Client: The target is sulfite reductase subunit gamma, from Pseudomonadota.

Target sequence: MTLEINGVEIATDDQGFLMDPESWDNNVAEVLARKEGVQLGDEHRKVLDFIRNHYNEHHVAVDARFVIKYLAEELGYRDKARHRLYQLFPYGYMQQVCKIAGMRRPRAWSTG

Starting minibinder: SKEMKEEALAKIDEMIDMDFDAWDIEFLKEARDLIEELEDEDDFLEVYERAKEFVKRIKEEQAQ

A model of the two together, with the target as the first chain:
């Protein structure tokens, strides 16, 4: 499956996850968000940047609790952070967040 | 109301018991926790309605 951005095709898997996380940029994020029915605002982008920075530094998928902590402490939502995360990404929570952030499909279903 | 929250939680528990993949189950569990946490009825009913829409979308995709 492919996305087309300014005449360039970006490959995705059959669920819409990027095949190459390094092909992600702000234009790719906008297209992925549109496919998910999410209109990116300033707070959406801050969360995506947090996730991307965490992934690049630690090479692991960010846990939802870290995103909630970021919203609570850095964006000031405190005890309303979980509700805010839901408001930002209401259709699939971690799937939607990971997809828009340009992550590969998680291997949660991969049996060893 | 407390009655409406308890009913919503019971319905979410039924959805969690369905044979969905781990990602979809994780979403439903997060929705359940949020419904339990929220005190405002309009807020937790909104979360519940979105969970129903989510399950409907999954079932439509599985019917392909």
């Amino acid at each position: 499956m492919t996305l087309e951005i300014n005449g360039v095709e970006i490959a995705t898997d059959d669920q819409g996850f990027l095949m190459d996380p390094e092909s992600w940029d702000n234009n790719v994020a906008e297209v992925l968000a549109r496919k998910e029915g999410v209109q990116l605002g300033d707070e959406h982008r801050k969360v995506l940047d947090f996730i991307r920075n965490h992934y690049n530094e630690h090479h692991v998928a960010v846990d939802a609790r870290f995103v909630i902590k970021y919203l609570a402490e850095e964006l000031g939502y405190r005890d309303k952070a979980r509700h805010r995360l839901y408001q930002l990404f209401p259709y699939g929570y971690m799937q939607q967040v990971c997809k828009i952030a340009g992550m590969r499909r998680p291997r949660a279903w991969s049996t060893g | 109301s407390k009655e409406m929250k308890e009913e919503a939680l019971a319905k979410i528990d039924e959805m969690i018991d369905m044979d969905f993949d781990a990602w979809d189950i994780e979403f439903l569990k997060e929705a359940r926790d949020l419904i339990e946490e929220l005190e405002d009825e309009d807020d937790f009913l909104e979360v519940y309605e979105r969970a129903k829409e989510f399950v409907k979308r999954i079932k439509e995709e599985q019917a392909q």

Consultant: Every structure and binding outcome discussed here comes from computation, and none from experiment.

Client: The first mutant is F27H, in binder helix 2, where Phe27 rests against the target's Tyr86, Gly92 and Tyr93. What happens?

Consultant: Predicted binding is improved, and this becomes the parent sequence. His27 keeps those contacts and adds a hydrogen bond to the target's Tyr93 backbone. A ring that also offers polar atoms probably suits this spot.

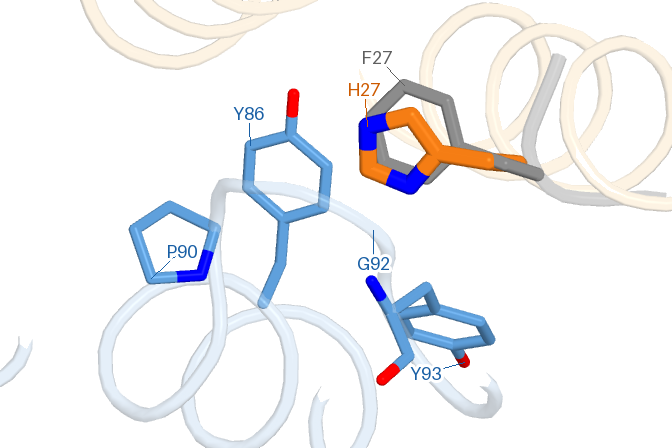
F27H beside target Tyr86, Gly92 and Tyr93, with the old side chain gray, the new one orange and target residues blue. Only one of the repeated predictions is pictured each time, with dashes for its possible hydrogen bonds; the discussion ignores those that don't recur across predictions.

Client: What about L34F? Leu34, further along helix 2, touches target Arg82, His83 and Tyr86.

Consultant: It is expected to hurt badly. The binder cannot be placed reliably, so there are no contacts to explain why. The larger ring may fit poorly among its present neighbors.

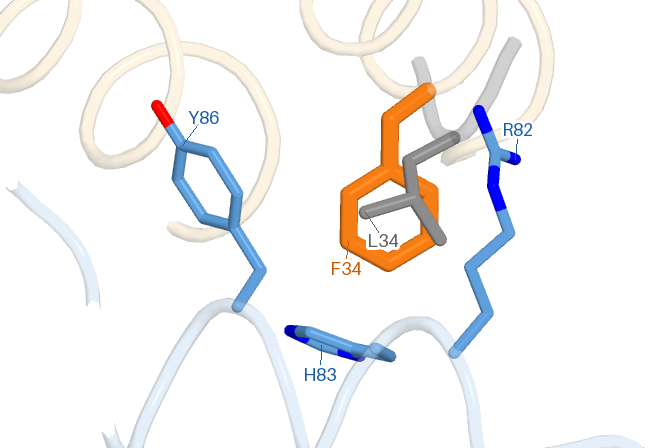
L34F beside target Arg82, His83 and Tyr86.

Client: Next come E26M, V47I, R50S and E53W. Glu26 grazes target Trp109 and Ser110. From helix 3, Val47 meets target Tyr86, Arg50 meets Tyr86, Pro90 and Tyr91, and Glu53 hydrogen-bonds to Tyr91.

Consultant: Predicted binding is reduced. Met26 settles against target Trp109 and Ile47 adds His83, but Ser50 reaches only Pro90, and Trp53 touches Tyr91 without the hydrogen bond. Binder Arg57 also leaves Tyr91. A looser hold on that tyrosine may be responsible, though no substitution is isolated.

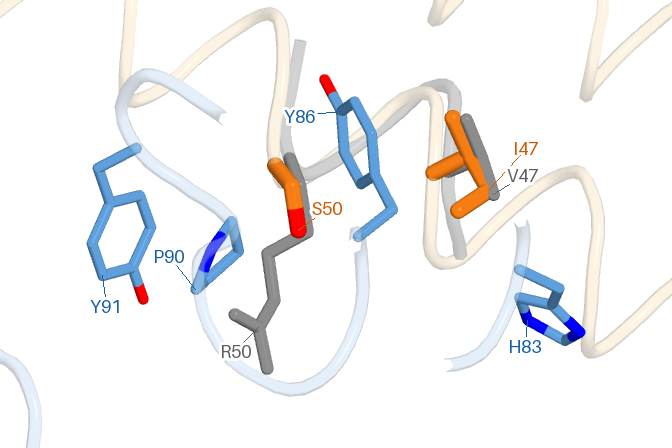
R50S and V47I beside target His83, Tyr86, Pro90 and Tyr91.

Client: And W23F, H27F, D33A and E53R? Trp23 lies against target Gln95, Arg105, Pro106 and Ala108. His27 and Glu53 hydrogen-bond to target Tyr93 and Tyr91 respectively, and Asp33 brushes Arg82.

Consultant: By the model, this mutant is far less likely to bind, and its placement is uncertain. The side chains at 23, 27 and 53 all made hydrogen bonds, so several losses may add up.

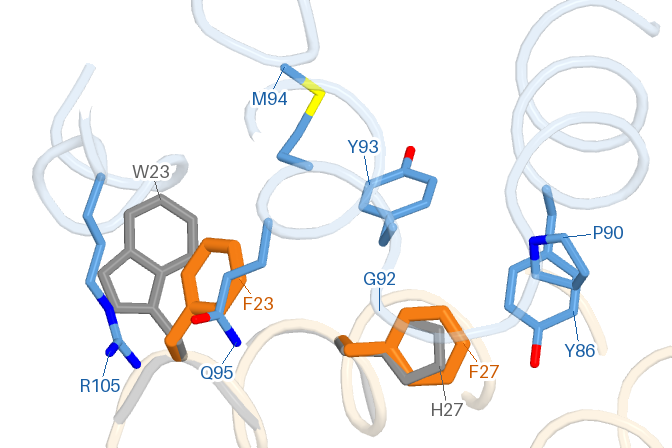
H27F and W23F overlaid on the parent's pose, near target Tyr86, Tyr93, Gln95 and Arg105.

Client: How about A31T, L34F, R50L and E61K? Ala31, Leu34 and Arg50 all touch target Tyr86, while Glu61 has no lasting contact.

Consultant: The set is computed to be favorable and is carried forward. Thr31 hydrogen-bonds to target Tyr86, Phe34 covers Arg82, His83 and Tyr86, and Leu50 meets Tyr86 and Pro90. A snugger fit around Tyr86 may outweigh the costs: Lys61 sits near the target's like-charged Lys99, binder His27 loses its hydrogen bond, and binder Glu30 loses its salt bridge to Arg82. L34F hurt alone, so its effect seems to depend on context.

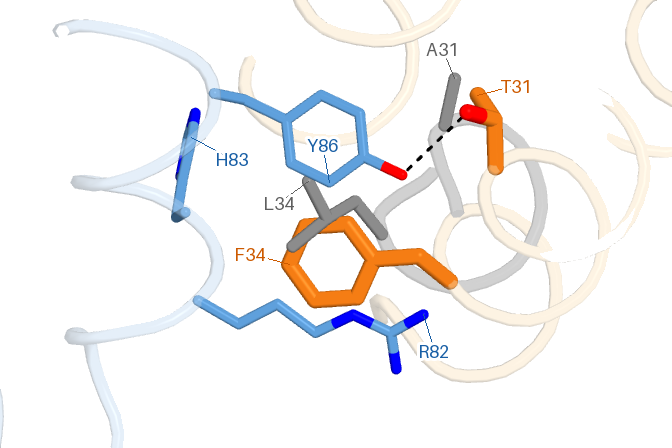
L34F and A31T beside target Arg82, His83 and Tyr86.

Client: What does V47D do? Val47 leans on target Tyr86.

Consultant: Predicted binding is sharply reduced, and no dependable complex emerges. Burying a carboxylate against an aromatic ring is probably costly.

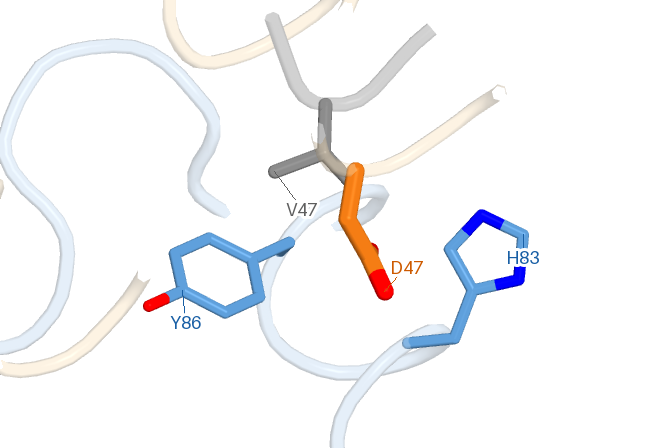
V47D beside target His83 and Tyr86.

Client: Consider W23L, D43Q, E53Y and R57N. Trp23 now touches target Phe17, Met94, Gln95 and Pro106, and Asp43 touches His83. Glu53 and Arg57 meet target Tyr91, with Arg57 also bonding to the target's Glu36 backbone.

Consultant: Together they are computed to be very unfavorable. The binding geometry is unresolved, so shrinking Trp23 is only one suspect among the four.

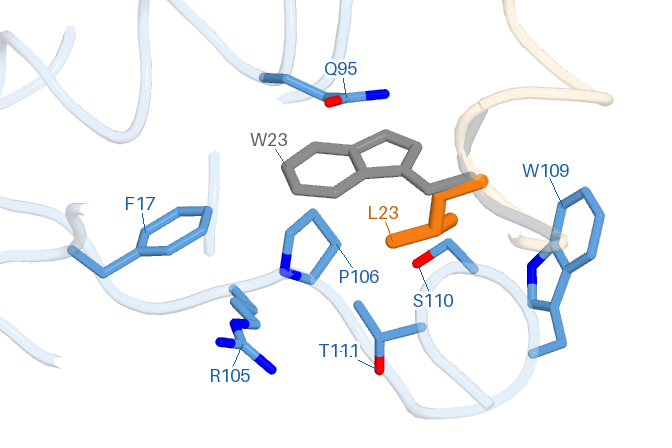
W23L overlaid on the parent's pose, near target Phe17, Gln95, Pro106 and Trp109.

Client: And L50M, where Leu50 contacts target Tyr86 and Pro90?

Consultant: It is expected to help, and joins the parent sequence. Met50 has the same partners, while binder Thr31 gains a backbone hydrogen bond to Tyr86. The flexible, unbranched chain may let the surfaces settle together better.

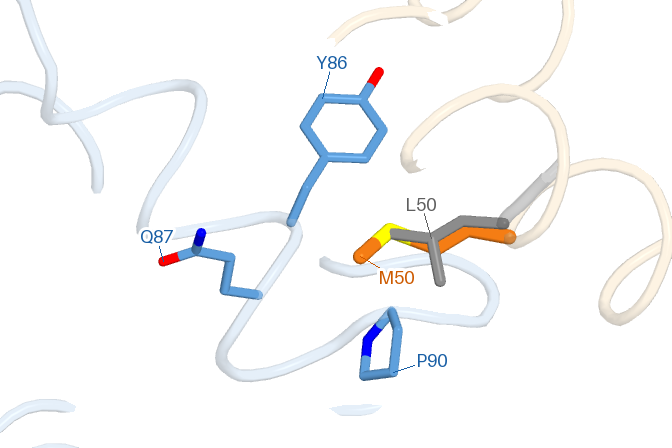
L50M beside target Tyr86, Gln87 and Pro90.

Client: What of F34W, E37D, M50G and F54I? Phe34 and Met50 flank target Tyr86, Glu37 forms a salt bridge with Arg82, and Phe54 lies on target Tyr91 and Gly92.

Consultant: Predicted binding falls steeply, leaving no trustworthy arrangement to inspect. Glycine removes a side chain and can weaken a helix, and aspartate shortens the acid's reach, but the blame cannot be assigned.

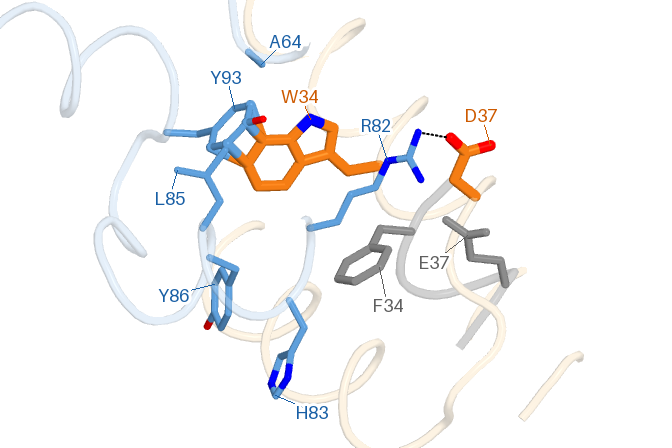
F34W and E37D beside target Arg82, His83, Tyr86 and Tyr93.

Client: Take E30D, E37M, D43R and M50I. Glu30 hydrogen-bonds to target Tyr93, Glu37 pairs with Arg82, Asp43 touches His83, and Met50 meets Tyr86 and Pro90.

Consultant: This mutant is much less likely to bind, by the model. Asp30 misses target Tyr93, Met37 only skims Arg82, and Arg43 brings positive charge near target Lys80. Ile50 retains both partners. Lost polar bonds and charge repulsion plausibly contribute.

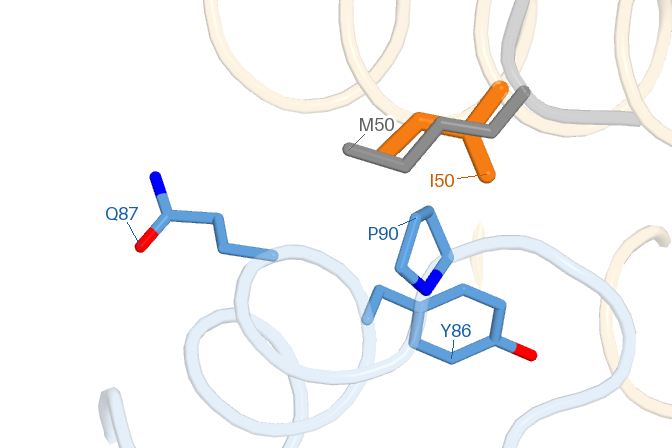
M50I beside target Tyr86, Gln87 and Pro90.

Client: What about W23F alone? Trp23 nestles among target Phe17, Met94, Gln95, Cys98, Arg105, Pro106 and Trp109.

Consultant: Predicted binding is greatly reduced. Phe23 touches only target Gln95, Pro106 and Arg107, and the backbone hydrogen bond to Gln95 disappears. The smaller ring apparently cannot fill the pocket.

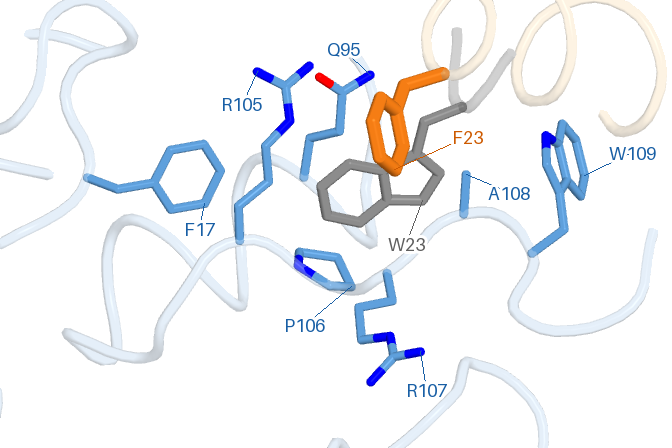
W23F beside target Phe17, Gln95, Pro106 and Trp109.

Client: And F34E? Phe34 spans target Arg82, His83 and Tyr86.

Consultant: It is computed to be strongly unfavorable, with no reliable fit to the target. Glutamate could in principle pair with Arg82, but that probably cannot replace the ring's broad surface.

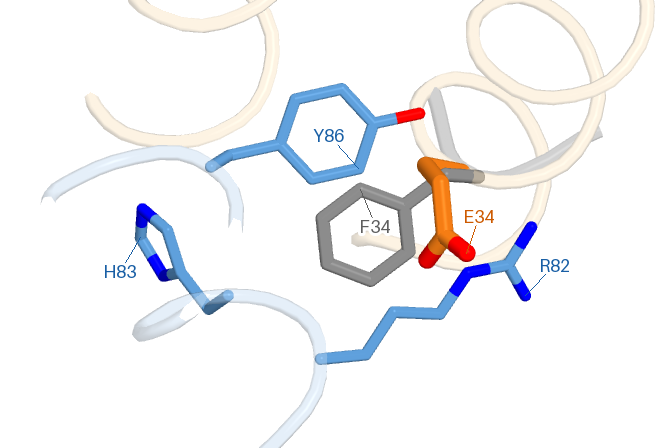
F34E overlaid on the parent's pose, near target Arg82, His83 and Tyr86.

Client: How does H27Y fare? His27 sits against target Tyr86, Gly92 and Tyr93.

Consultant: It is expected to hurt considerably. Tyr27 keeps those neighbors and even hydrogen-bonds to the target's Pro90 backbone. However, binder Ala22 loses Trp109, and binder Trp23 loses Met94 and its bond to Gln95. The longer side chain may nudge the start of helix 2 out of place.

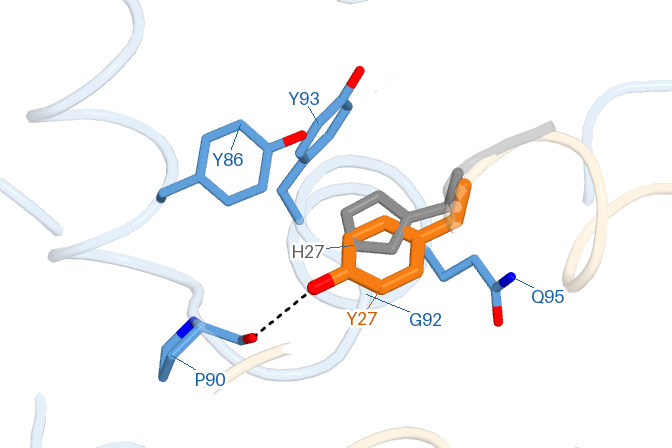
H27Y beside target Tyr86, Pro90, Gly92 and Tyr93.

Client: Now D17G, D24E, F34L and M50R. Asp17, in helix 1, has no stable contact, Asp24 hydrogen-bonds to target Gln95, and Phe34 and Met50 border target Tyr86.

Consultant: The model makes binding far less likely. Arg50 gains a hydrogen bond to target Tyr91, but Glu24 loses Gln95, Leu34 loses Arg82, and binder Asp21 loses its salt bridge to Arg105. Gly17 stays off the interface. The combined losses seem to outweigh the new bonds.

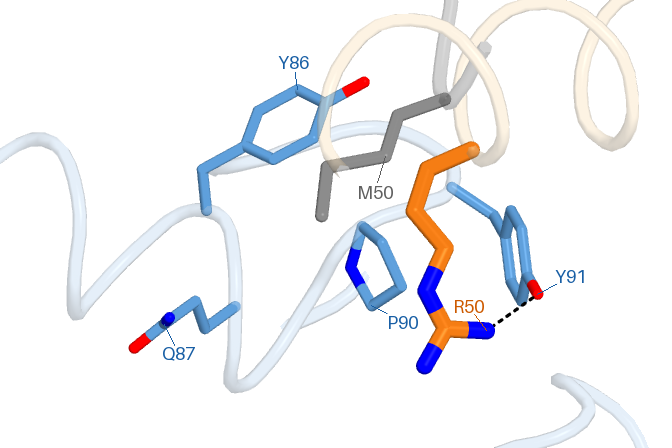
M50R beside target Tyr86, Pro90 and Tyr91.

Client: What does F34A do to the contact with target Arg82, His83 and Tyr86?

Consultant: Predicted binding is much reduced. Ala34 no longer reaches His83, although binder Leu38 now does, and binder Trp23 loses Met94. A methyl group probably leaves too much of this patch uncovered.

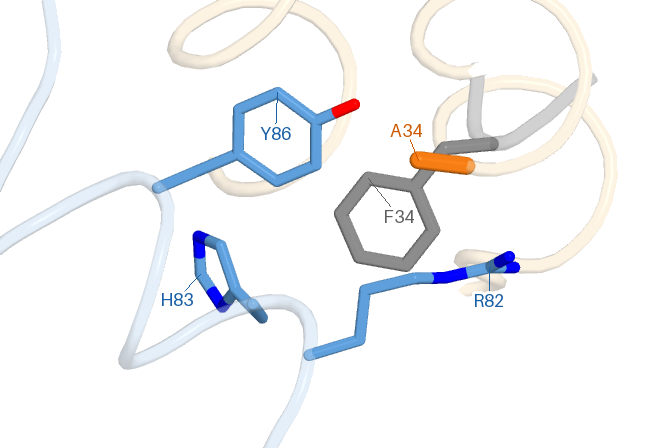
F34A beside target Arg82, His83 and Tyr86.

Client: And F34L, restoring the original residue against that same patch?

Consultant: The reversal is computed to be highly unfavorable. Leu34 keeps the same partners, and contacts elsewhere are both gained and lost, so they offer no clear explanation. It does show that the model prefers phenylalanine in this parent sequence, having preferred leucine earlier.

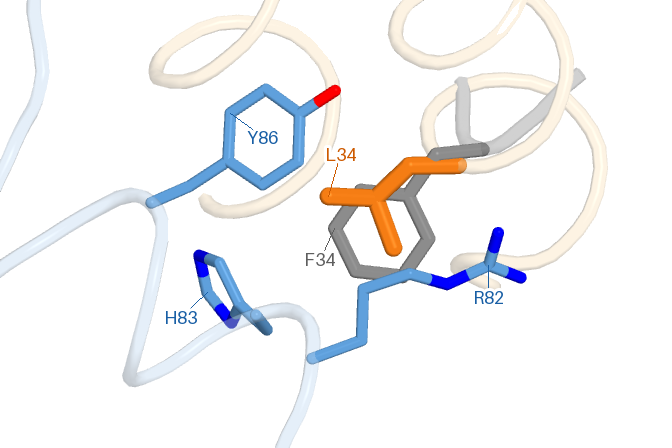
F34L beside target Arg82, His83 and Tyr86.

Client: Which design is best overall?

Consultant: The one carrying F27H, A31T, L34F, R50M and E61K. Its predicted binding is greatly improved over the start, and its interface is modelled with confidence.

Final sequence: SKEMKEEALAKIDEMIDMDFDAWDIEHLKETRDFIEELEDEDDFLEVYEMAKEFVKRIKEKQAQ

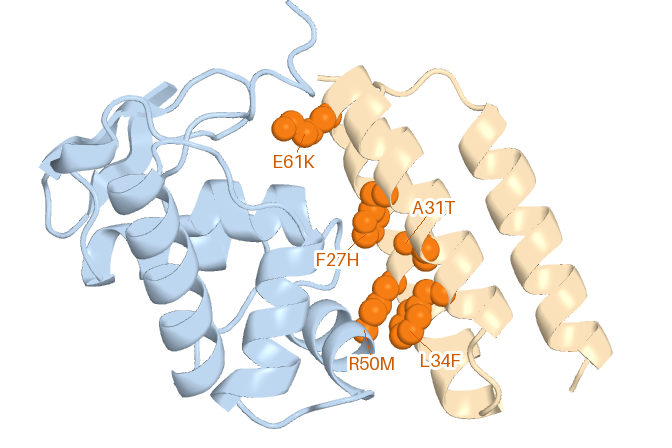
The final complex, with the target pale blue, the binder pale orange and side chains that differ from the start as orange spheres.

Client: So what does this target want from a binder?

Consultant: The predictions favor tryptophan at binder position 23, filling the target pocket around Gln95, Pro106 and Trp109. They also favor enclosing target Tyr86 with a compact polar ring at 27, phenylalanine at 34, a nonpolar residue at 47 and methionine at 50. Binder Thr31 adds a hydrogen bond there, though neither it nor Lys61 is tested alone.

Around this core, the favored design keeps Asp21 and Glu37 paired with target Arg105 and Arg82, Asp24 and Glu30 bonded to target Gln95 and Tyr93, and Glu53, Phe54 and Arg57 against target Tyr91. Their individual worth is less certain.

In this setting, the predictions disfavor shrinking 23 or 34, tyrosine at 27, and acids at 34 or 47. An extra hydrogen bond is not expected to help when it comes at the cost of Trp23's fit.